Side-chain replacements in a minibinder against a CoA-binding protein

The site on this CoA-binding protein from the Terrabacteria group posed a mixed chemical problem: a binder had to cover nonpolar side chains while also accommodating exposed loop backbone and nearby lysine, arginine and glutamate charges. All structures and outcomes described here were computed, and no affinity was measured.

Target sequence: MANAIAVIGASSNPRKYGNIALKAWRETPWTVYAVNPREDEIEGTPAYDSVLDIPGEVDFATLYVPPRVGFEVADEVIEKGVGAVYLNPGTESPELRRKLEDAGIEVIEACSIIASRQFR

Starting binder sequence: DDDDYDDWDLGDFYALFMDALDLIDELEELLRRLGLRDKEAREELIRFYERRIDKVFEKYAEYFKEQGLEEQYERFKEFFFRTFRLLFQ

A model of the two together, with the target as the first chain:
Amino acid sequence: MANAIAVIGASSNPRKYGNIALKAWRETPWTVYAVNPREDEIEGTPAYDSVLDIPGEVDFATLYVPPRVGFEVADEVIEKGVGAVYLNPGTESPELRRKLEDAGIEVIEACSIIASRQFR
Amino acid sequence: DDDDYDDWDLGDFYALFMDALDLIDELEELLRRLGLRDKEAREELIRFYERRIDKVFEKYAEYFKEQGLEEQYERFKEFFFRTFRLLFQ
Repeated sequence: MANAIAVIGASSNPRKYGNIALKAWRETPWTVYAVNPREDEIEGTPAYDSVLDIPGEVDFATLYVPPRVGFEVADEVIEKGVGAVYLNPGTESPELRRKLEDAGIEVIEACSIIASRQFR
Repeated sequence: DDDDYDDWDLGDFYALFMDALDLIDELEELLRRLGLRDKEAREELIRFYERRIDKVFEKYAEYFKEQGLEEQYERFKEFFFRTFRLLFQ
């Protein structure tokens, strides 16, 4: 499987970005992993406690967590060696972008729900 | 302030986002069904939908201003249209 994305902040709540994002990316051929330490299963798939727990490589991560959580998650994303990160509206900051870029990760400031459509 | 892992939701933006997404879905279906290979015709259709989506955003602008969310609304709009243009370029 060459293309995998982790939805960090995936949720079973249909009014949350992380729920909509999980569903949107599952409309693509990509392997989609849900990350949320508060849930065991989301939309019929396992939820991992951390991106570090995902088996295999992860090409993209998309963050749907509050900014403070985003800084904590960034360390895990860096350790995992994720290739690119979507910073969705409200998650981005110059500090977070710099942290990820300094570690060699491409940062994409975009609405990843909409962006998923380019891979359908 | 609660920094819970997944406590961040769309809130007041849900209706706006879903209305705008419906138009993107409609545009994608039209592009697929029509099979437009003429770049000019494709660009005209995309531009037409961009204007329709802009009108959806305009419908909500005063509401978000009244809610004290004007800055968040403008940021959301910026990201939405940036991504829209990348998707359909």

The 89-residue binder laid its acidic N-terminal loop near target Arg15, Lys16 and Arg38. Its first and third helices met the target helix bearing Ile113, Ile114 and Arg117. Each variant was made from, and compared with, the best design so far, called the reference.

Gly11→Ser with Leu87→Arg gave a predicted loss. Loop position 11 only grazed target Arg15 in either form. In the third helix, Leu87 had rested against target Arg117 and Gln118, whereas arginine kept only Gln118. A positive charge may have been unwelcome beside Arg117, although the two replacements were not separated.

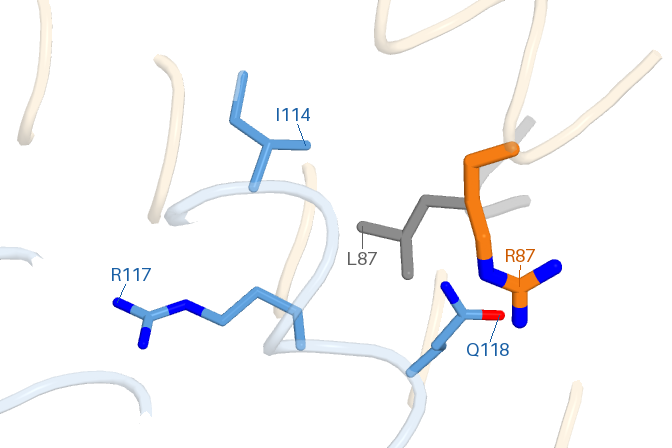
Leu87→Arg is shown near target Ile114, Arg117 and Gln118, with the old side chain gray, the new one orange and target residues blue. Throughout, dashed lines are the polar contacts of just the one model drawn; the text goes by what most predictions agree on, which may be fewer bonds.

Asp9→Tyr with Arg82→Gln left predicted binding essentially unchanged. In the loop, tyrosine lay against target Lys16 as aspartate had, and in the third helix, glutamine preserved the hydrogen bond to the backbone of target Glu109. Neither contact appeared to need a charged binder residue. The reference was retained.

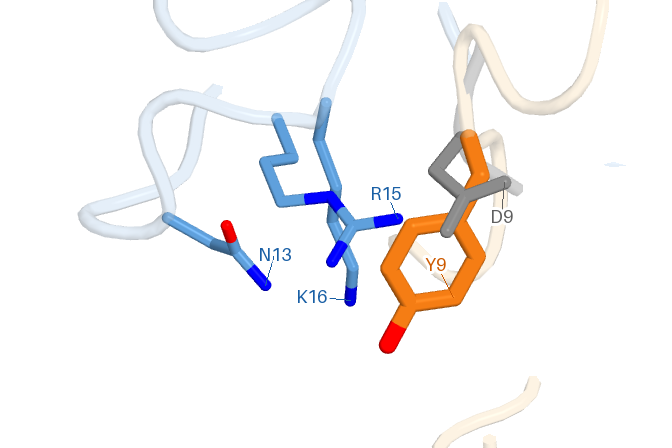
Asp9→Tyr is shown with target Asn13, Arg15 and Lys16.

The loop replacements Tyr5→His and Asp7→Ala were together predicted to be harmless, but were not adopted. Tyr5 had touched target Gly9, Asn36, Pro37, Val65 and Val69, of which histidine reached only Gly9. Position 7 remained marginal, and the loop's backbone lost hydrogen bonds to target Arg15 and Lys16. The contacts did not explain why these losses cost so little.

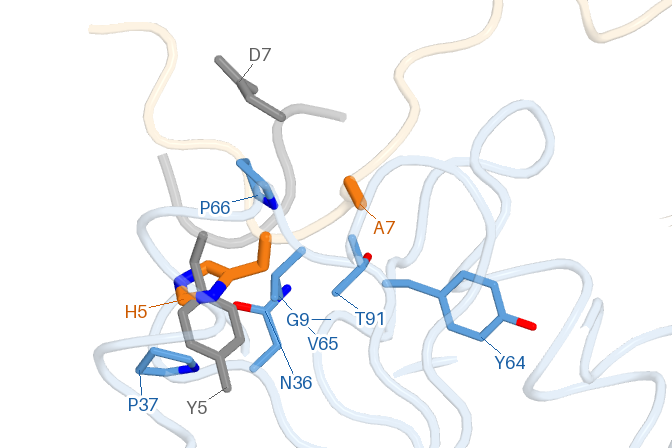
Tyr5→His and Asp7→Ala are shown with target residues including Gly9, Asn36, Pro37 and Tyr64.

The variant carrying Phe13→Trp and Thr83→Phe scored below the reference. Phe13, in the first helix, had only brushed target Tyr17. Thr83, in the third, had hydrogen-bonded to the backbone of target Cys111 while fitting against Cys111, Ile114 and Ala115. The variant could not be placed reliably, so its contacts were unknown, but crowding at position 83 was a plausible cause.

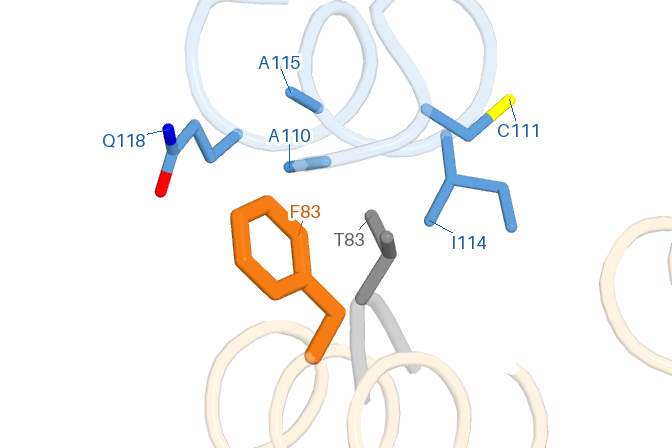
Thr83→Phe is shown with target Ala110, Cys111, Ile114, Ala115 and Gln118.

Thr83→Arg produced a large predicted loss. No dependable binding geometry emerged. A long, charged side chain probably suited neither the limited room nor the largely nonpolar neighbors of the spot where threonine had reached the target backbone.

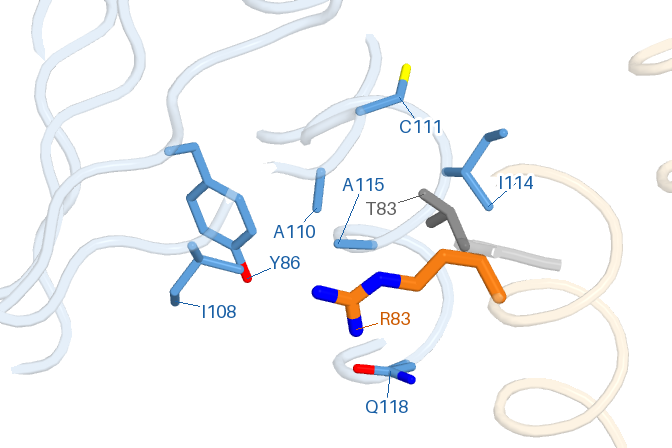
Thr83→Arg is shown with target residues including Tyr86, Ile108, Cys111 and Ile114.

Thr83→Phe alone was computed to be unfavorable. The complex was again uncertain, and this replacement was thus sufficient for a loss without any change at position 13. A phenyl ring is bulky and cannot reproduce threonine's side-chain hydrogen bond, and either property could have mattered.

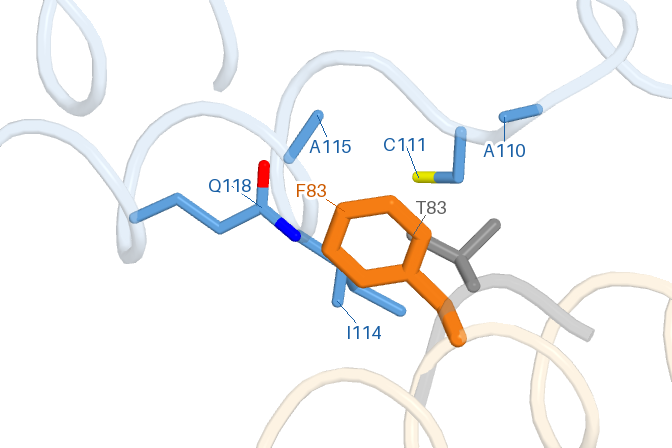
Thr83→Phe is shown among target Ala110, Cys111, Ile114, Ala115 and Gln118.

Glu28→Met, in the first helix, brought a predicted gain and became the reference. Glutamate had formed salt bridges with target Arg117 and Arg120, and methionine gave these up while staying against Arg117. Exposed salt bridges often yield little net energy, so a flexible nonpolar chain along the arginine may have served better. Contacts also shifted in the third helix, where binder Phe79 reached target Cys111 and binder Arg82 took over from Arg75 as the partner of target Glu92.

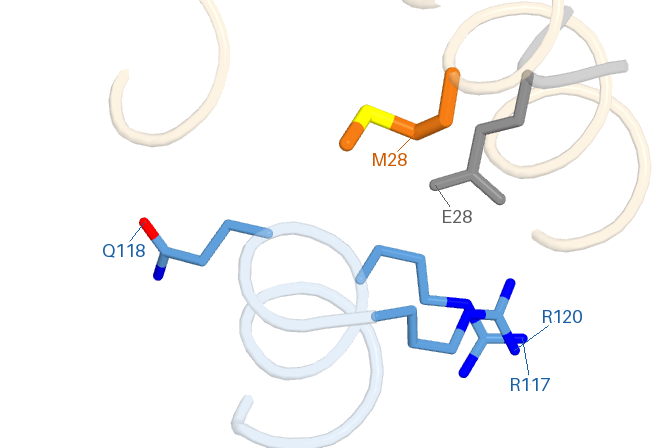
Glu28→Met is shown with target Arg117, Gln118 and Arg120.

Predicted binding was greatly reduced by Leu21→Ser with Thr83→Leu. Leu21, in the first helix, had contacted target Ile113 and Arg117, and Thr83 had held its hydrogen bond to target Cys111. The variant had no trustworthy placement. It removed nonpolar bulk at one position and a hydrogen-bonding group at the other, and either could have been responsible.

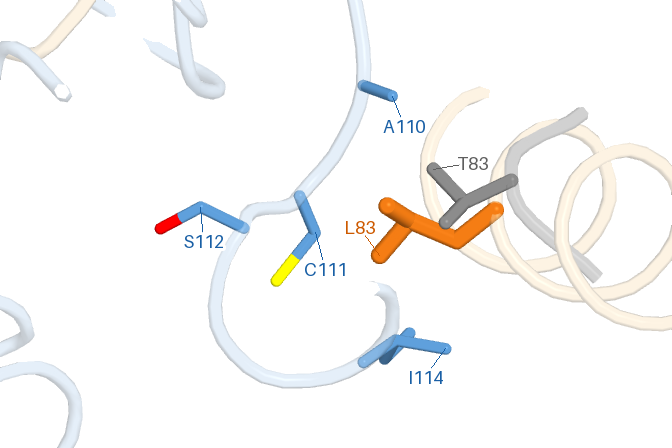
Thr83→Leu is shown with target Ala110, Cys111, Ser112 and Ile114, with the variant laid onto the earlier design's pose.

Asp3→Asn with Trp8→Asp scored far above the reference, and both loop replacements were carried forward. Asn3 lay against target Arg38, where aspartate had made a salt bridge. Trp8 had contacted target Tyr17 and Gly90, whereas Asp8 only skimmed target Lys16. Meanwhile, the backbones of binder Asp1 and Asp4 gained hydrogen bonds to target Lys16 and Arg68, respectively, and binder Tyr5 reached target Arg38. The loop may have settled better among these basic residues, but neither replacement could be credited alone.

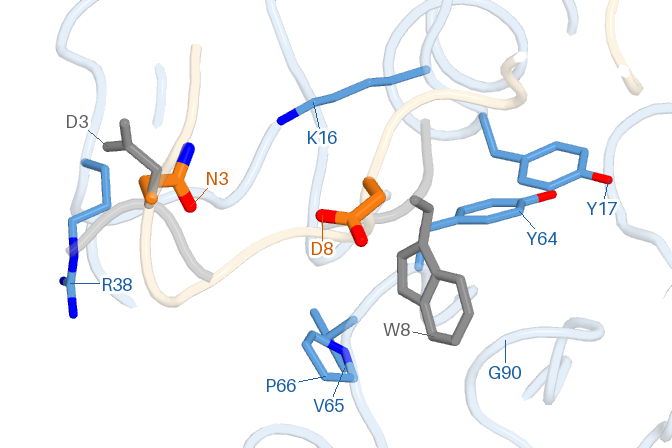
Trp8→Asp and Asp3→Asn are shown with target residues including Lys16, Tyr17, Arg38 and Gly90.

Asp4→Met was predicted to be harmful. This loop aspartate had supplied a salt bridge to target Arg38 and a backbone hydrogen bond to target Arg68. Methionine made only glancing contacts, and binder Asn3 and Tyr5 also let go of Arg38. Unlike the acid at position 28, this one seemed to help hold its neighbors in place.

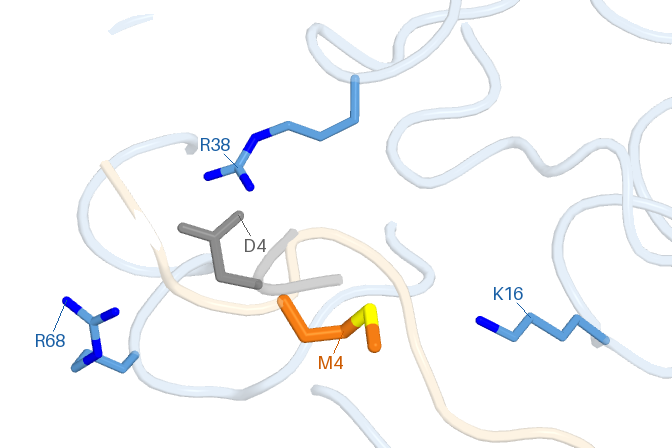
Asp4→Met is shown with target Lys16, Arg38 and Arg68.

Asp9→Ile led to a large predicted loss. Aspartate had lain against target Arg15 and Lys16, but isoleucine found no lasting partner, and binder Asp4 lost its links to target Arg38 and Arg68. Because tyrosine had been tolerated here in a paired variant, lost charge alone was an incomplete explanation. The β-branched side chain may have distorted the loop, or the position may have become more sensitive once the loop had changed.

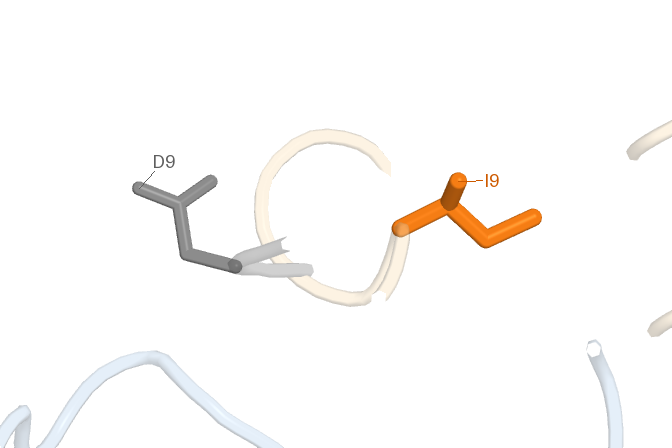
Asp9→Ile is shown with the old binder laid onto the new pose and no target residue close enough to be drawn.

Tyr5→Phe was computed to be neutral, and tyrosine stayed in the reference. Phenylalanine kept the same neighbors, including target Ile8, Pro37, Val65, Val69 and Val73. The hydroxyl therefore appeared dispensable on this mostly nonpolar patch.

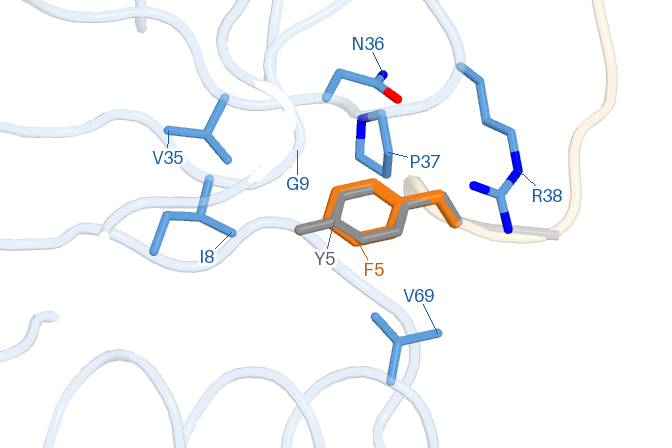
Tyr5→Phe is shown with target residues including Ile8, Gly9, Pro37, Arg38 and Val69.

Leu21→Arg with Phe76→Tyr scored far below the reference. Leucine had covered target Ile113, Ile114 and Arg117, whereas arginine retained Ile114 and brought its positive charge close to Arg117. Position 76, in the third helix, stayed at the fringe near target Tyr17. Repulsion and lost nonpolar contact at position 21 were the likelier causes, though this variant did not isolate them.

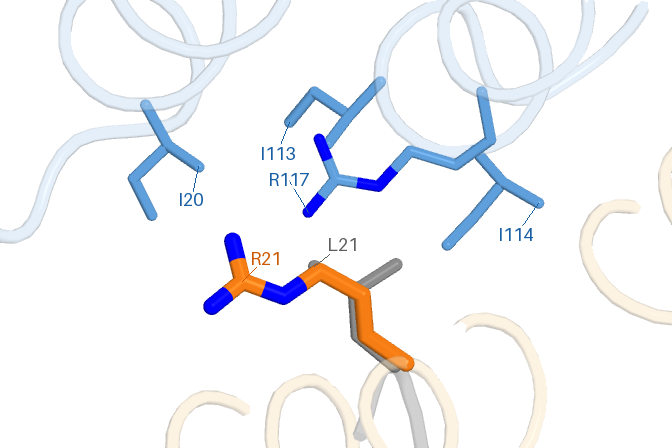
Leu21→Arg is shown with target Ile20, Ile113, Ile114 and Arg117.

With Ile24→Leu, predicted binding was about the same, and the reference stood. Both isomers reached target Ile114 from the first helix, suggesting that this nonpolar contact was indifferent to where the side chain branched.

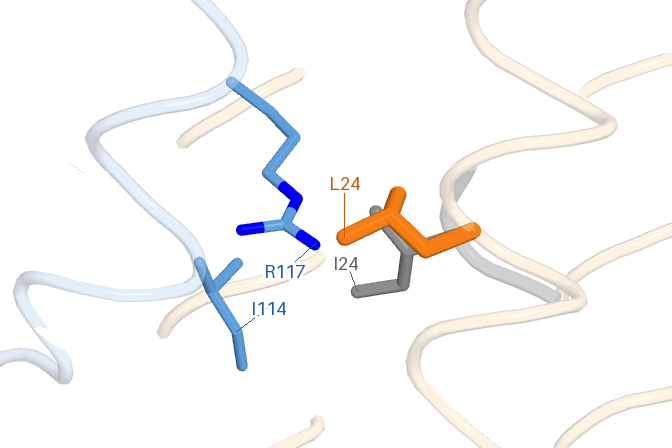
Ile24→Leu is shown with target Ile114 and Arg117.

Leu21→Ala reduced predicted binding. Alanine lost target Ile113 and scarcely reached Ile114 and Arg117, and new contacts from binder Leu87 to target Ile114 and Ala115 did not compensate. As a single replacement, it supported the inference that position 21 needed enough nonpolar bulk to reach the target helix.

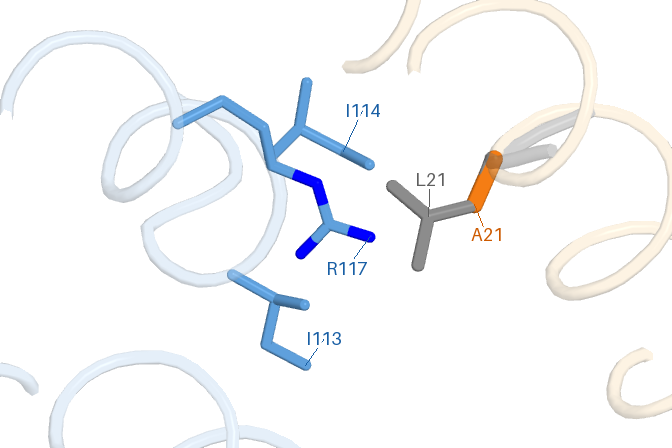
Leu21→Ala is shown with target Ile113, Ile114 and Arg117.

Thr83→Asn was predicted to be helpful and was adopted. Like threonine, asparagine fitted against target Ala110, Cys111 and Ile114 and hydrogen-bonded to the Cys111 backbone, so its own contacts did not explain the gain. Nearby, binder Leu87 gained contact with target Ile114 and Arg117. The compact amide may have offered better hydrogen-bond geometry without the bulk of phenylalanine or arginine, a role that similarly sized leucine could not fill.

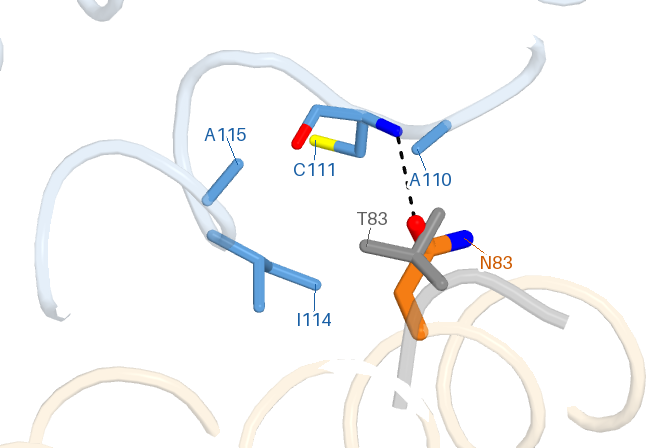
Thr83→Asn is shown with target Ala110, Cys111, Ile114 and Ala115.

The best design overall combined Asp3→Asn, Trp8→Asp, Glu28→Met and Thr83→Asn. It scored far above the starting binder, and its interface was predicted with confidence.

Final binder sequence: DDNDYDDDDLGDFYALFMDALDLIDELMELLRRLGLRDKEAREELIRFYERRIDKVFEKYAEYFKEQGLEEQYERFKEFFFRNFRLLFQ

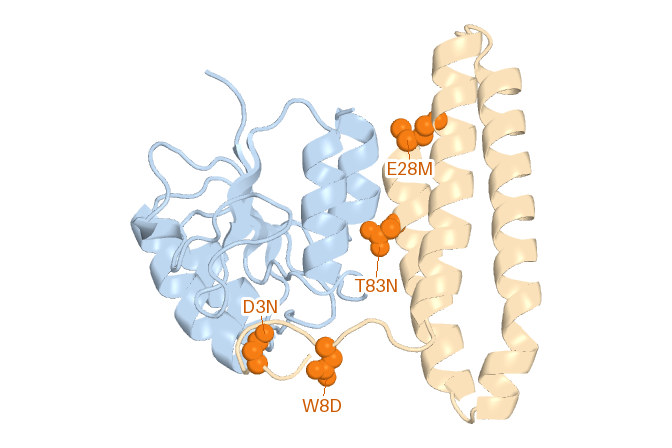
The whole final complex is shown with the target pale blue, the binder pale orange and the side chains that differ from the start as orange spheres.

In the binder's helices, the predictions favored a compact, neutral hydrogen-bond donor at position 83, facing the backbone of target Cys111, with asparagine ahead of threonine. Around it they favored nonpolar side chains against target Ile113, Ile114 and Arg117: leucine at 21, isoleucine or leucine at 24, methionine at 28 and probably leucine at 87. Binder Phe17, Phe79 and Phe80 added nonpolar contact, and binder Asp25 paired with target Arg117 and Arg120, but these were never varied.

In the binder's loop, the predictions favored aspartate at 4 beside target Arg38, aspartate retained at 9 beside target Arg15 and Lys16, and the combination of Asn3 and Asp8. Position 5 accepted tyrosine or phenylalanine equally. The choices to avoid were large or nonpolar residues at 83, a small residue at 21, methionine at 4, isoleucine at 9 and, on the evidence of paired replacements only, arginine near target Arg117.